Engineer: The target is a bacterial metalloregulator, a transcription factor of the ArsR/SmtB family.

Target sequence: MIDQELLQQTVRCLKALSHPTRLGILCLLRDGEKTVCELQERLGCTQSNISQHLSIMRDRNVLTTRKESNQVFYDVKNPELFRVLDVIREVYCDFQAA

Starting minibinder: SYEDDYAVILEAQARLARQARTEDQKNMLVNIEIGSEALGAMAAERRQQGPTPKRDRAIERLIVILNDFISKLERMIANS

Structure prediction before any mutation:
């Protein structure tokens, strides 16, 4: 039986990245910029939910945006952040690469 | 000690926060700030729960990464 409290503590221990959805956004941006629609599709969440997270990350200077026609593209401001993220994930997640 | 290394990093972070001006410099500072917050959390857990090999390796890696970021930001500021 999986201990649900342990799972919740694991989420809290990722608090420096602050939310599983925001961690998912960073993972998807590892290989380049993406639109809101691309991120929404890959994460399977509502536009309202993902827009809220993207706004938080931009306000914290984690993400940057680029506008082109009717689209907004999100990217990580400084990809060196992934070096930090990888250490955090190794400690707080029992990460098993699939 | 890890506490000594953390204190040095925080002092450098505070100094560089006052010096960073360009967008690229400020972006590197954000990464330093995020990493320092993570390092602080790991150090606090170490104090409360005791050391583990996994956490100690992560602390060591994070200290190396943060010192590298600090050196890069110092060079970026010096060259601007």
């Amino acid at each position: 039986m999986i201990d649900q409290e342990l799972l919740q503590q694991t989420v809290r221990c990722l608090k420096a990245l602050s939310h599983p959805t925001r961690l998912g956004i960073l993972c998807l941006l590892r290989d380049g910029e993406k639109t809101v629609c691309e991120l929404q599709e890959r994460l399977g969440c509502t536009q309202s939910n993902i827009s809220q997270h993207l706004s938080i990350m931009r306000d914290r200077n984690v993400l940057t945006t680029r506008k082109e026609s009717n689209q907004v593209f999100y990217d990580v401001k400084n990809p060196e952040l992934f070096r930090v993220l990888d250490v955090i994930r190794e400690v707080y997640c029992d990460f098993q690469a699939a | 000690s890890y506490e000594d290394d953390y204190a040095v990093i925080l002092e450098a972070q505070a100094r560089l926060a006052r010096q960073a001006r360009t967008e690229d410099q400020k972006n590197m500072l954000v990464n330093i700030e995020i990493g320092s917050e993570a390092l602080g959390a790991m150090a606090a857990e170490r104090r409360q729960q005791g050391p583990t090999p996994k956490r100690d390796r992560a602390i060591e890696r994070l200290i190396v990464i943060l010192n590298d970021f600090i050196s890069k930001l110092e060079r970026m500021i010096a060259n601007s």

Analyst: All structures here are computer models, and their binding effects are predicted rather than measured.

Engineer: Does the binder with V30A and A58G bind the target more tightly than the starting design?

Analyst: Yes, it is predicted to, and it becomes the incumbent. Binder A30 still rests against target N61, while position 58 goes from packing against target V91 to grazing V87 and V91. Binder N27 gains a hydrogen bond to the target's N61 backbone, and binder K54 loses its salt bridge to target D94. Smaller side chains may let the helices settle better, but neither change can be credited alone.

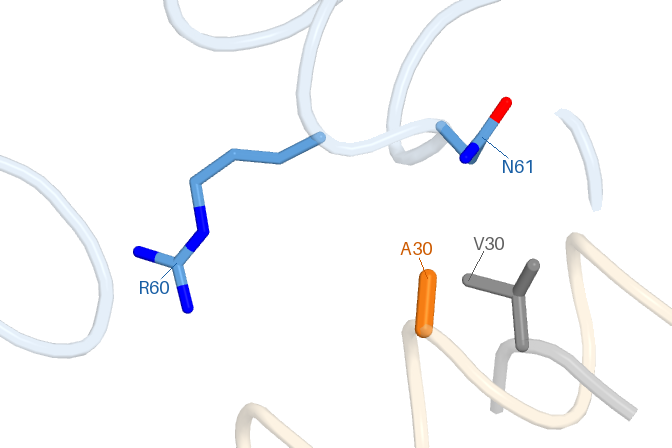
V30A beside target R60 and N61, with the old side chain gray, the new one orange and target residues blue. Throughout, dashed lines are the polar contacts of just the one model drawn; the text counts only contacts that most of the models share.

Engineer: True or false: adding I34Y and L62W makes binding less tight than the incumbent's.

Analyst: True, and the predicted loss is large. Binder I34 normally sits against target V62 and L81, and binder L62 against target V84 and V87. The variant cannot be placed reliably, so its contacts are unknown. One or both rings may be too bulky for these hydrophobic spots.

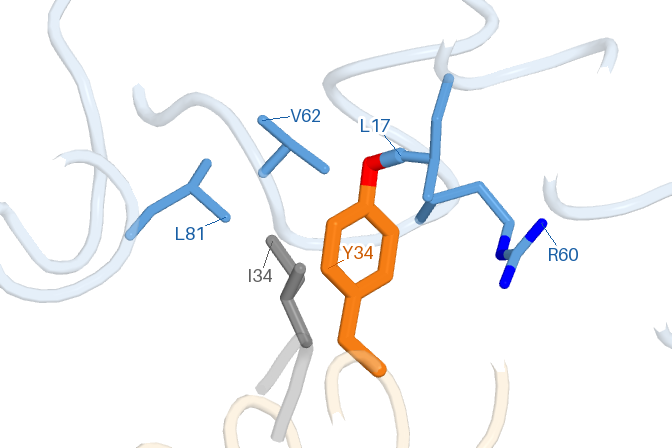
I34Y with target L17, R60, V62 and L81.

Engineer: What verdict would you give A30D with A38F?

Analyst: Unfavorable; predicted binding goes down. Binder F38 keeps alanine's contact with target I88 and adds target L14, but binder D30 only brushes target R60 and N61. The binder shifts, and its N27 loses the backbone hydrogen bond. Either the added charge or the added bulk could be responsible.

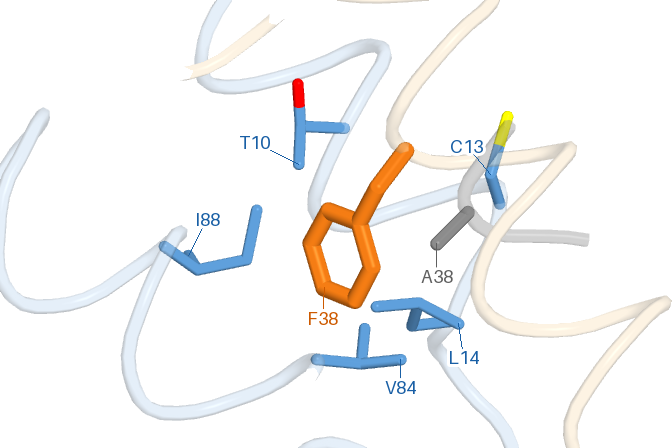
A38F with target C13, L14, V84 and I88.

Engineer: What's the binding verdict on G58Y?

Analyst: Unfavorable: much weaker predicted binding. The incumbent's glycine lies just within reach of target V87 and V91, and with tyrosine there is no dependable bound arrangement. Since this change comes alone, I infer that the gap is too narrow for a ring.

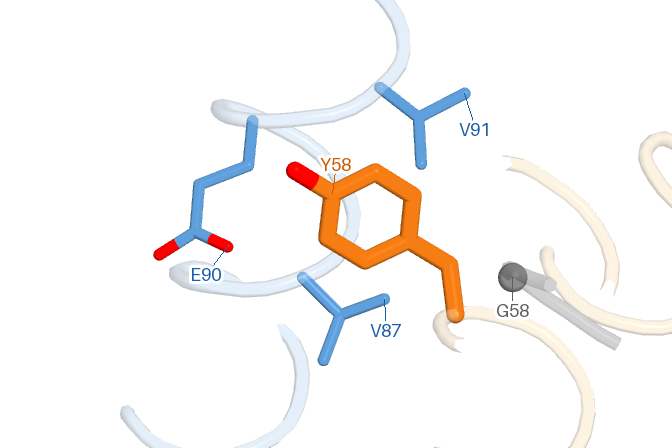
G58Y with target V87, E90 and V91.

Engineer: Does the variant with D24N and R57E bind more tightly than the incumbent?

Analyst: No, computed binding is essentially unchanged, so the incumbent stays. Binder position 24 trades its salt bridge with target K77 for a faint touch, and position 57 loses its glancing contact with target E90. Binder R55 now meets target V91. Neither original charge appears essential.

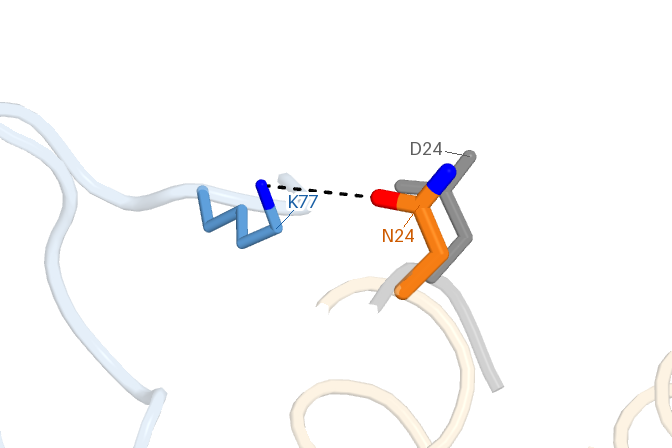
D24N with target K77.

Engineer: True or false: N31D with R61V loosens binding.

Analyst: True; it is predicted to bind far less tightly. In the incumbent, N31 lies against target L81, while R61 both packs against target V87 and pairs with target E90. The variant has no trustworthy pose. Valine cannot make that salt bridge, and aspartate would bring charge next to a leucine, so either could be costly.

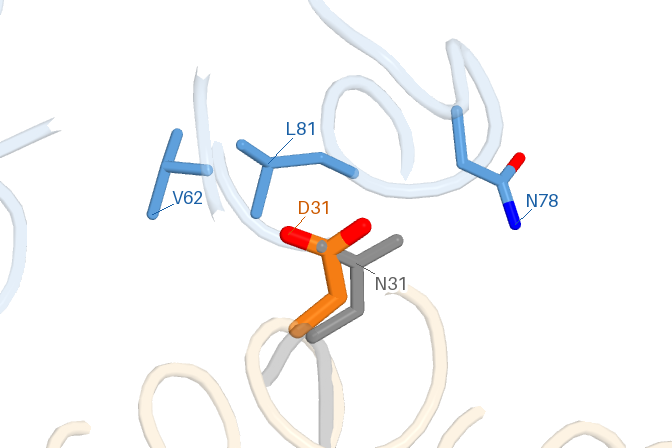
N31D laid onto the earlier design's pose, with target V62, N78 and L81.

Engineer: How would you judge N31Q, K54V and L62Y together?

Analyst: Unfavorable; expected binding falls sharply. The incumbent's N31 touches target L81, its K54 target V91, and its L62 target V84 and V87. No convincing complex emerges for the variant. Both rounds with an aromatic at binder position 62 end this way, which suggests crowding, though neither isolates it.

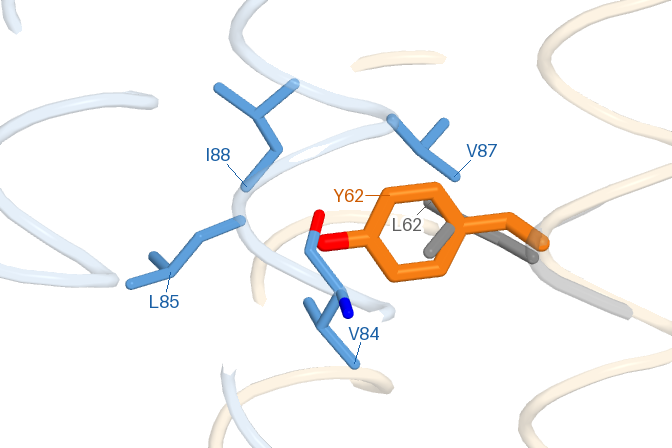
L62Y laid onto the earlier design's pose, with target V84, L85, V87 and I88.

Engineer: What's the verdict on F69Y?

Analyst: Unfavorable: weaker modelled binding. Binder F69 lies against target E80 and V84. Tyrosine keeps both, reaches target R83 and donates a hydrogen bond to the target's E80 backbone, so the contacts don't explain the loss. Perhaps the bond fails to repay the cost of taking the hydroxyl out of water.

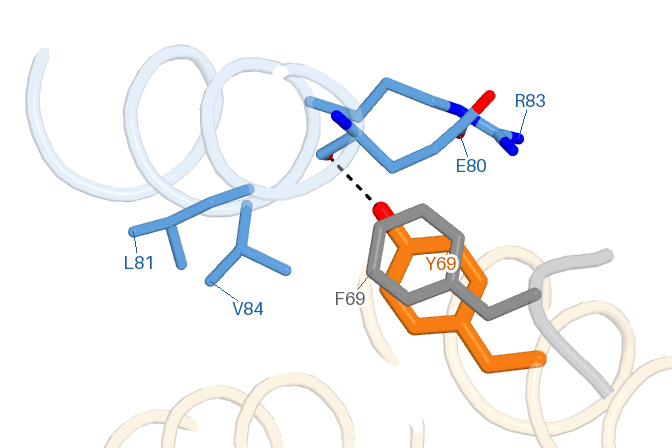
F69Y with target E80, L81, R83 and V84.

Engineer: Does N27S bind more tightly than the incumbent?

Analyst: Yes, predicted binding is tighter, and it joins V30A and A58G in the incumbent. Serine gives up asparagine's hydrogen bond to the target's N61 backbone but fits against target N61 and K77. Meanwhile, binder N31 gains a hydrogen bond to the target's N78 backbone. The shorter side chain may help this stretch of helix sit against the target's loops.

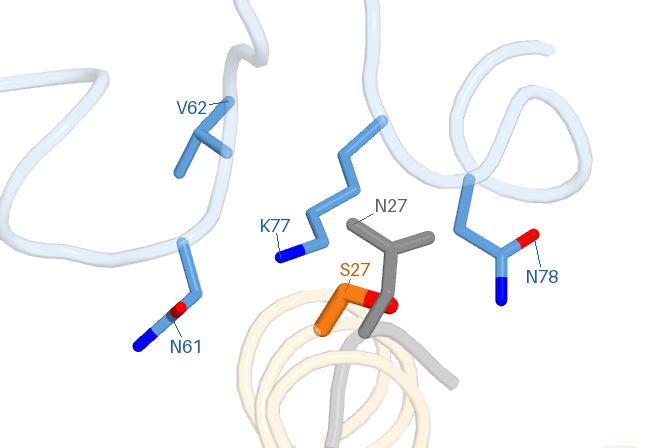
N27S with target N61, V62, K77 and N78.

Engineer: True or false: D24K, A38E and Q48H together weaken binding.

Analyst: False; it is predicted to be roughly equal, and the changes are not kept. Binder position 24 loses a light touch on target K77, and position 48 has no lasting contact either way. Binder E38 meets target I88 as alanine does, so that position seems to tolerate a longer, flexible side chain.

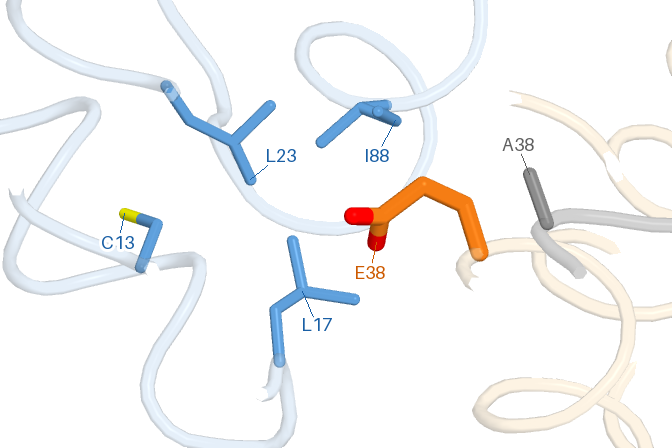
A38E with target C13, L17, L23 and I88.

Engineer: What verdict would you give D24K with A30L?

Analyst: Unfavorable; computed binding drops. Binder K24 again makes no stable contact. Where binder A30 skims target R60, N61 and V62, leucine presses on V62, and binder K26 loses contact with target N61. Because D24K also appears in a neutral round, leucine is the likelier cause, perhaps by propping the helix away from the loop.

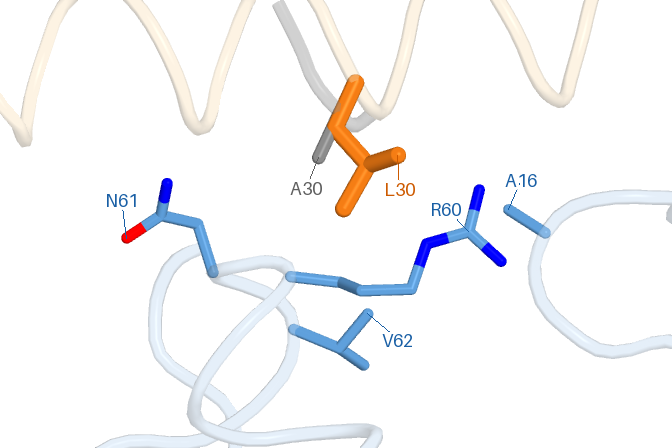
A30L with target A16, R60, N61 and V62.

Engineer: What's the binding verdict on E23W, E37I and A41W?

Analyst: Unfavorable: the prediction is weaker binding. Binder position 23 exchanges a salt bridge with target K77 for packing against target N61. Position 37 goes from grazing target A16 to lying against target C13 and L14, and the previously unengaged position 41 reaches target L14 and Y92. However, binder M42 loses target I88. The new hydrophobic contacts may come at the expense of the existing fit.

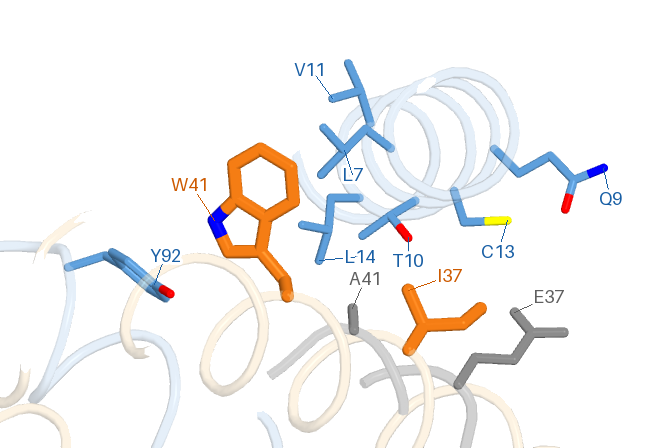
E37I and A41W with target residues including C13, L14 and Y92.

Engineer: Do E37R and R61E make the binder hold more tightly?

Analyst: No; predicted binding is far weaker. The binder moves, and its position 37 leaves target A16 for target L43. Position 61 abandons target V87 and E90, instead pairing with target R30 and touching target L85, near the like charge of target D86. Repulsion from target E90 could drive the move. Both rounds that replace binder R61 fare very poorly, though each carries another change.

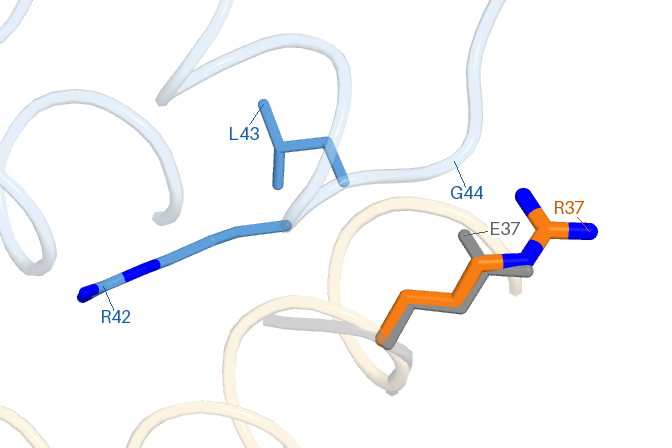
E37R with target R42, L43 and G44, the old binder laid onto the new pose.

Engineer: True or false: M42I with Q48S binds less tightly than the incumbent.

Analyst: False; modelled binding is about equal, and the incumbent stands. Binder I42 retains methionine's contacts with target V91 and Y92 but not I88, and binder K54 slips off target V91. Binder position 48 remains unengaged. A different hydrophobic side chain seems adequate at 42.

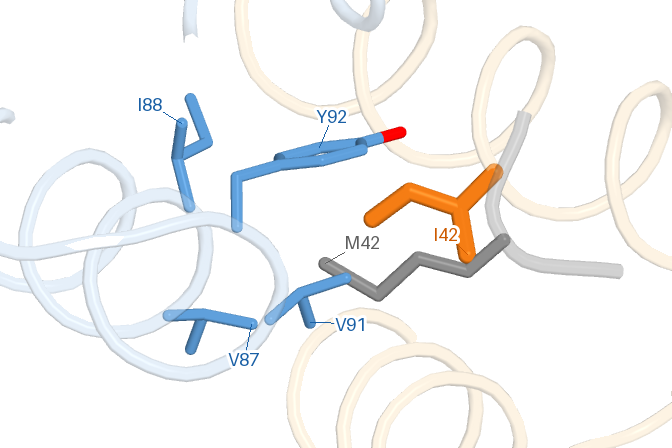
M42I with target V87, I88, V91 and Y92.

Engineer: How would you judge A30L with I34W?

Analyst: Unfavorable; predicted binding declines. Binder L30 again presses on target V62, while binder W34 keeps isoleucine's contact with target L81 and extends to target L26. The contacts show no obvious defect. Both variants with A30L are predicted to be weaker, so tryptophan's share is uncertain.

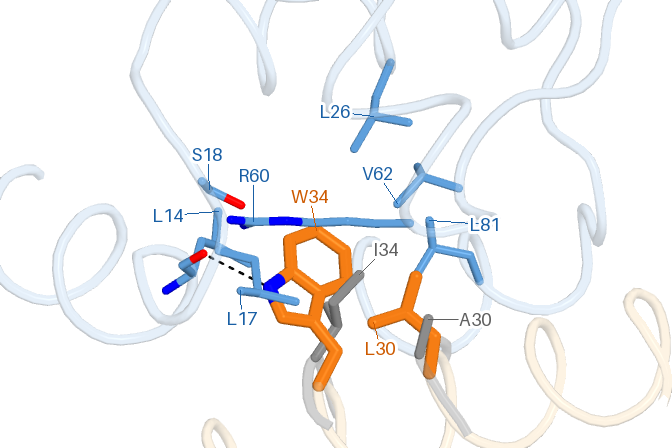
I34W and A30L with target residues including L26, V62 and L81.

Engineer: What's the verdict on S27A, S71A and K72E?

Analyst: Favorable: stronger predicted binding, and all three are kept. Binder A27 holds on to target K77 but no longer packs against target N61, and binder N31 adds a hydrogen bond to the target's N78 side chain. Binder position 71 has no steady contact before or after. K72E removes both a salt bridge with target E80 and a positive charge near target R83. Relieving that repulsion or improving the fit at target N78 may help, but the effects cannot be separated.

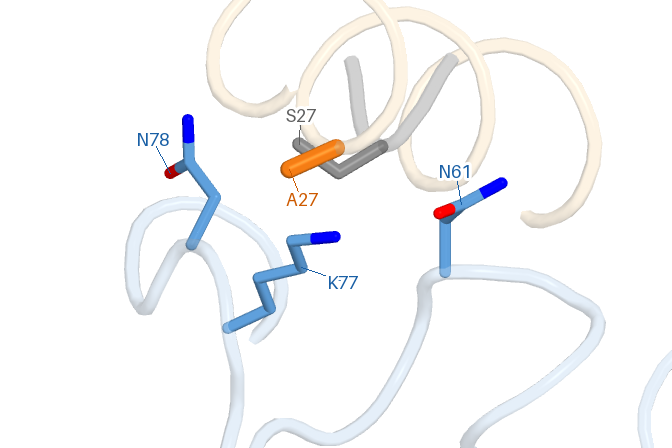
S27A with target N61, K77 and N78.

Engineer: Which design is best overall?

Analyst: The one carrying N27A, V30A, A58G, S71A and K72E relative to the start. It is predicted to bind far better than the starting design, and its interface is modelled with confidence.

Its sequence: SYEDDYAVILEAQARLARQARTEDQKAMLANIEIGSEALGAMAAERRQQGPTPKRDRGIERLIVILNDFIAELERMIANS

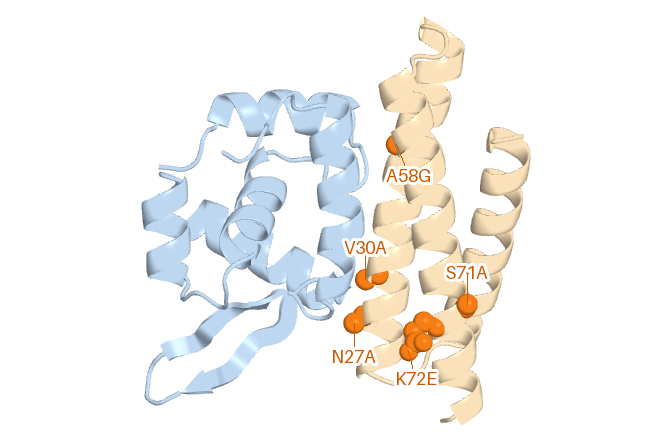
The final complex, with the target pale blue, the binder pale orange and side chains that differ from the start as orange spheres.

Engineer: What does this target want from a binder?

Analyst: The predictions favor moderately sized hydrophobic side chains along the target's L81 to Y92 helix. Binder I34 covers target V62 and L81, binder L62 covers target V84 and V87, and binder M42 covers target I88, V91 and Y92, with isoleucine also tolerated. At binder position 69, phenylalanine is preferred to tyrosine.

Around that core, they favor keeping binder N31 hydrogen-bonded to target N78 and binder R61 paired with target E90. Binder E23, E45 and D68 also make polar contacts, with target K77, Y92 and R83 respectively, though their individual worth is untested. Small residues are favored at binder positions 27, 30 and 58.

The predictions argue against tyrosine at 58 and, less certainly because changes come together, against aromatics at 34 or 62, leucine or aspartate at 30, and replacing binder N31 or R61. Extra contacts alone are a poor guide here, since several variants gain them and still lose predicted affinity.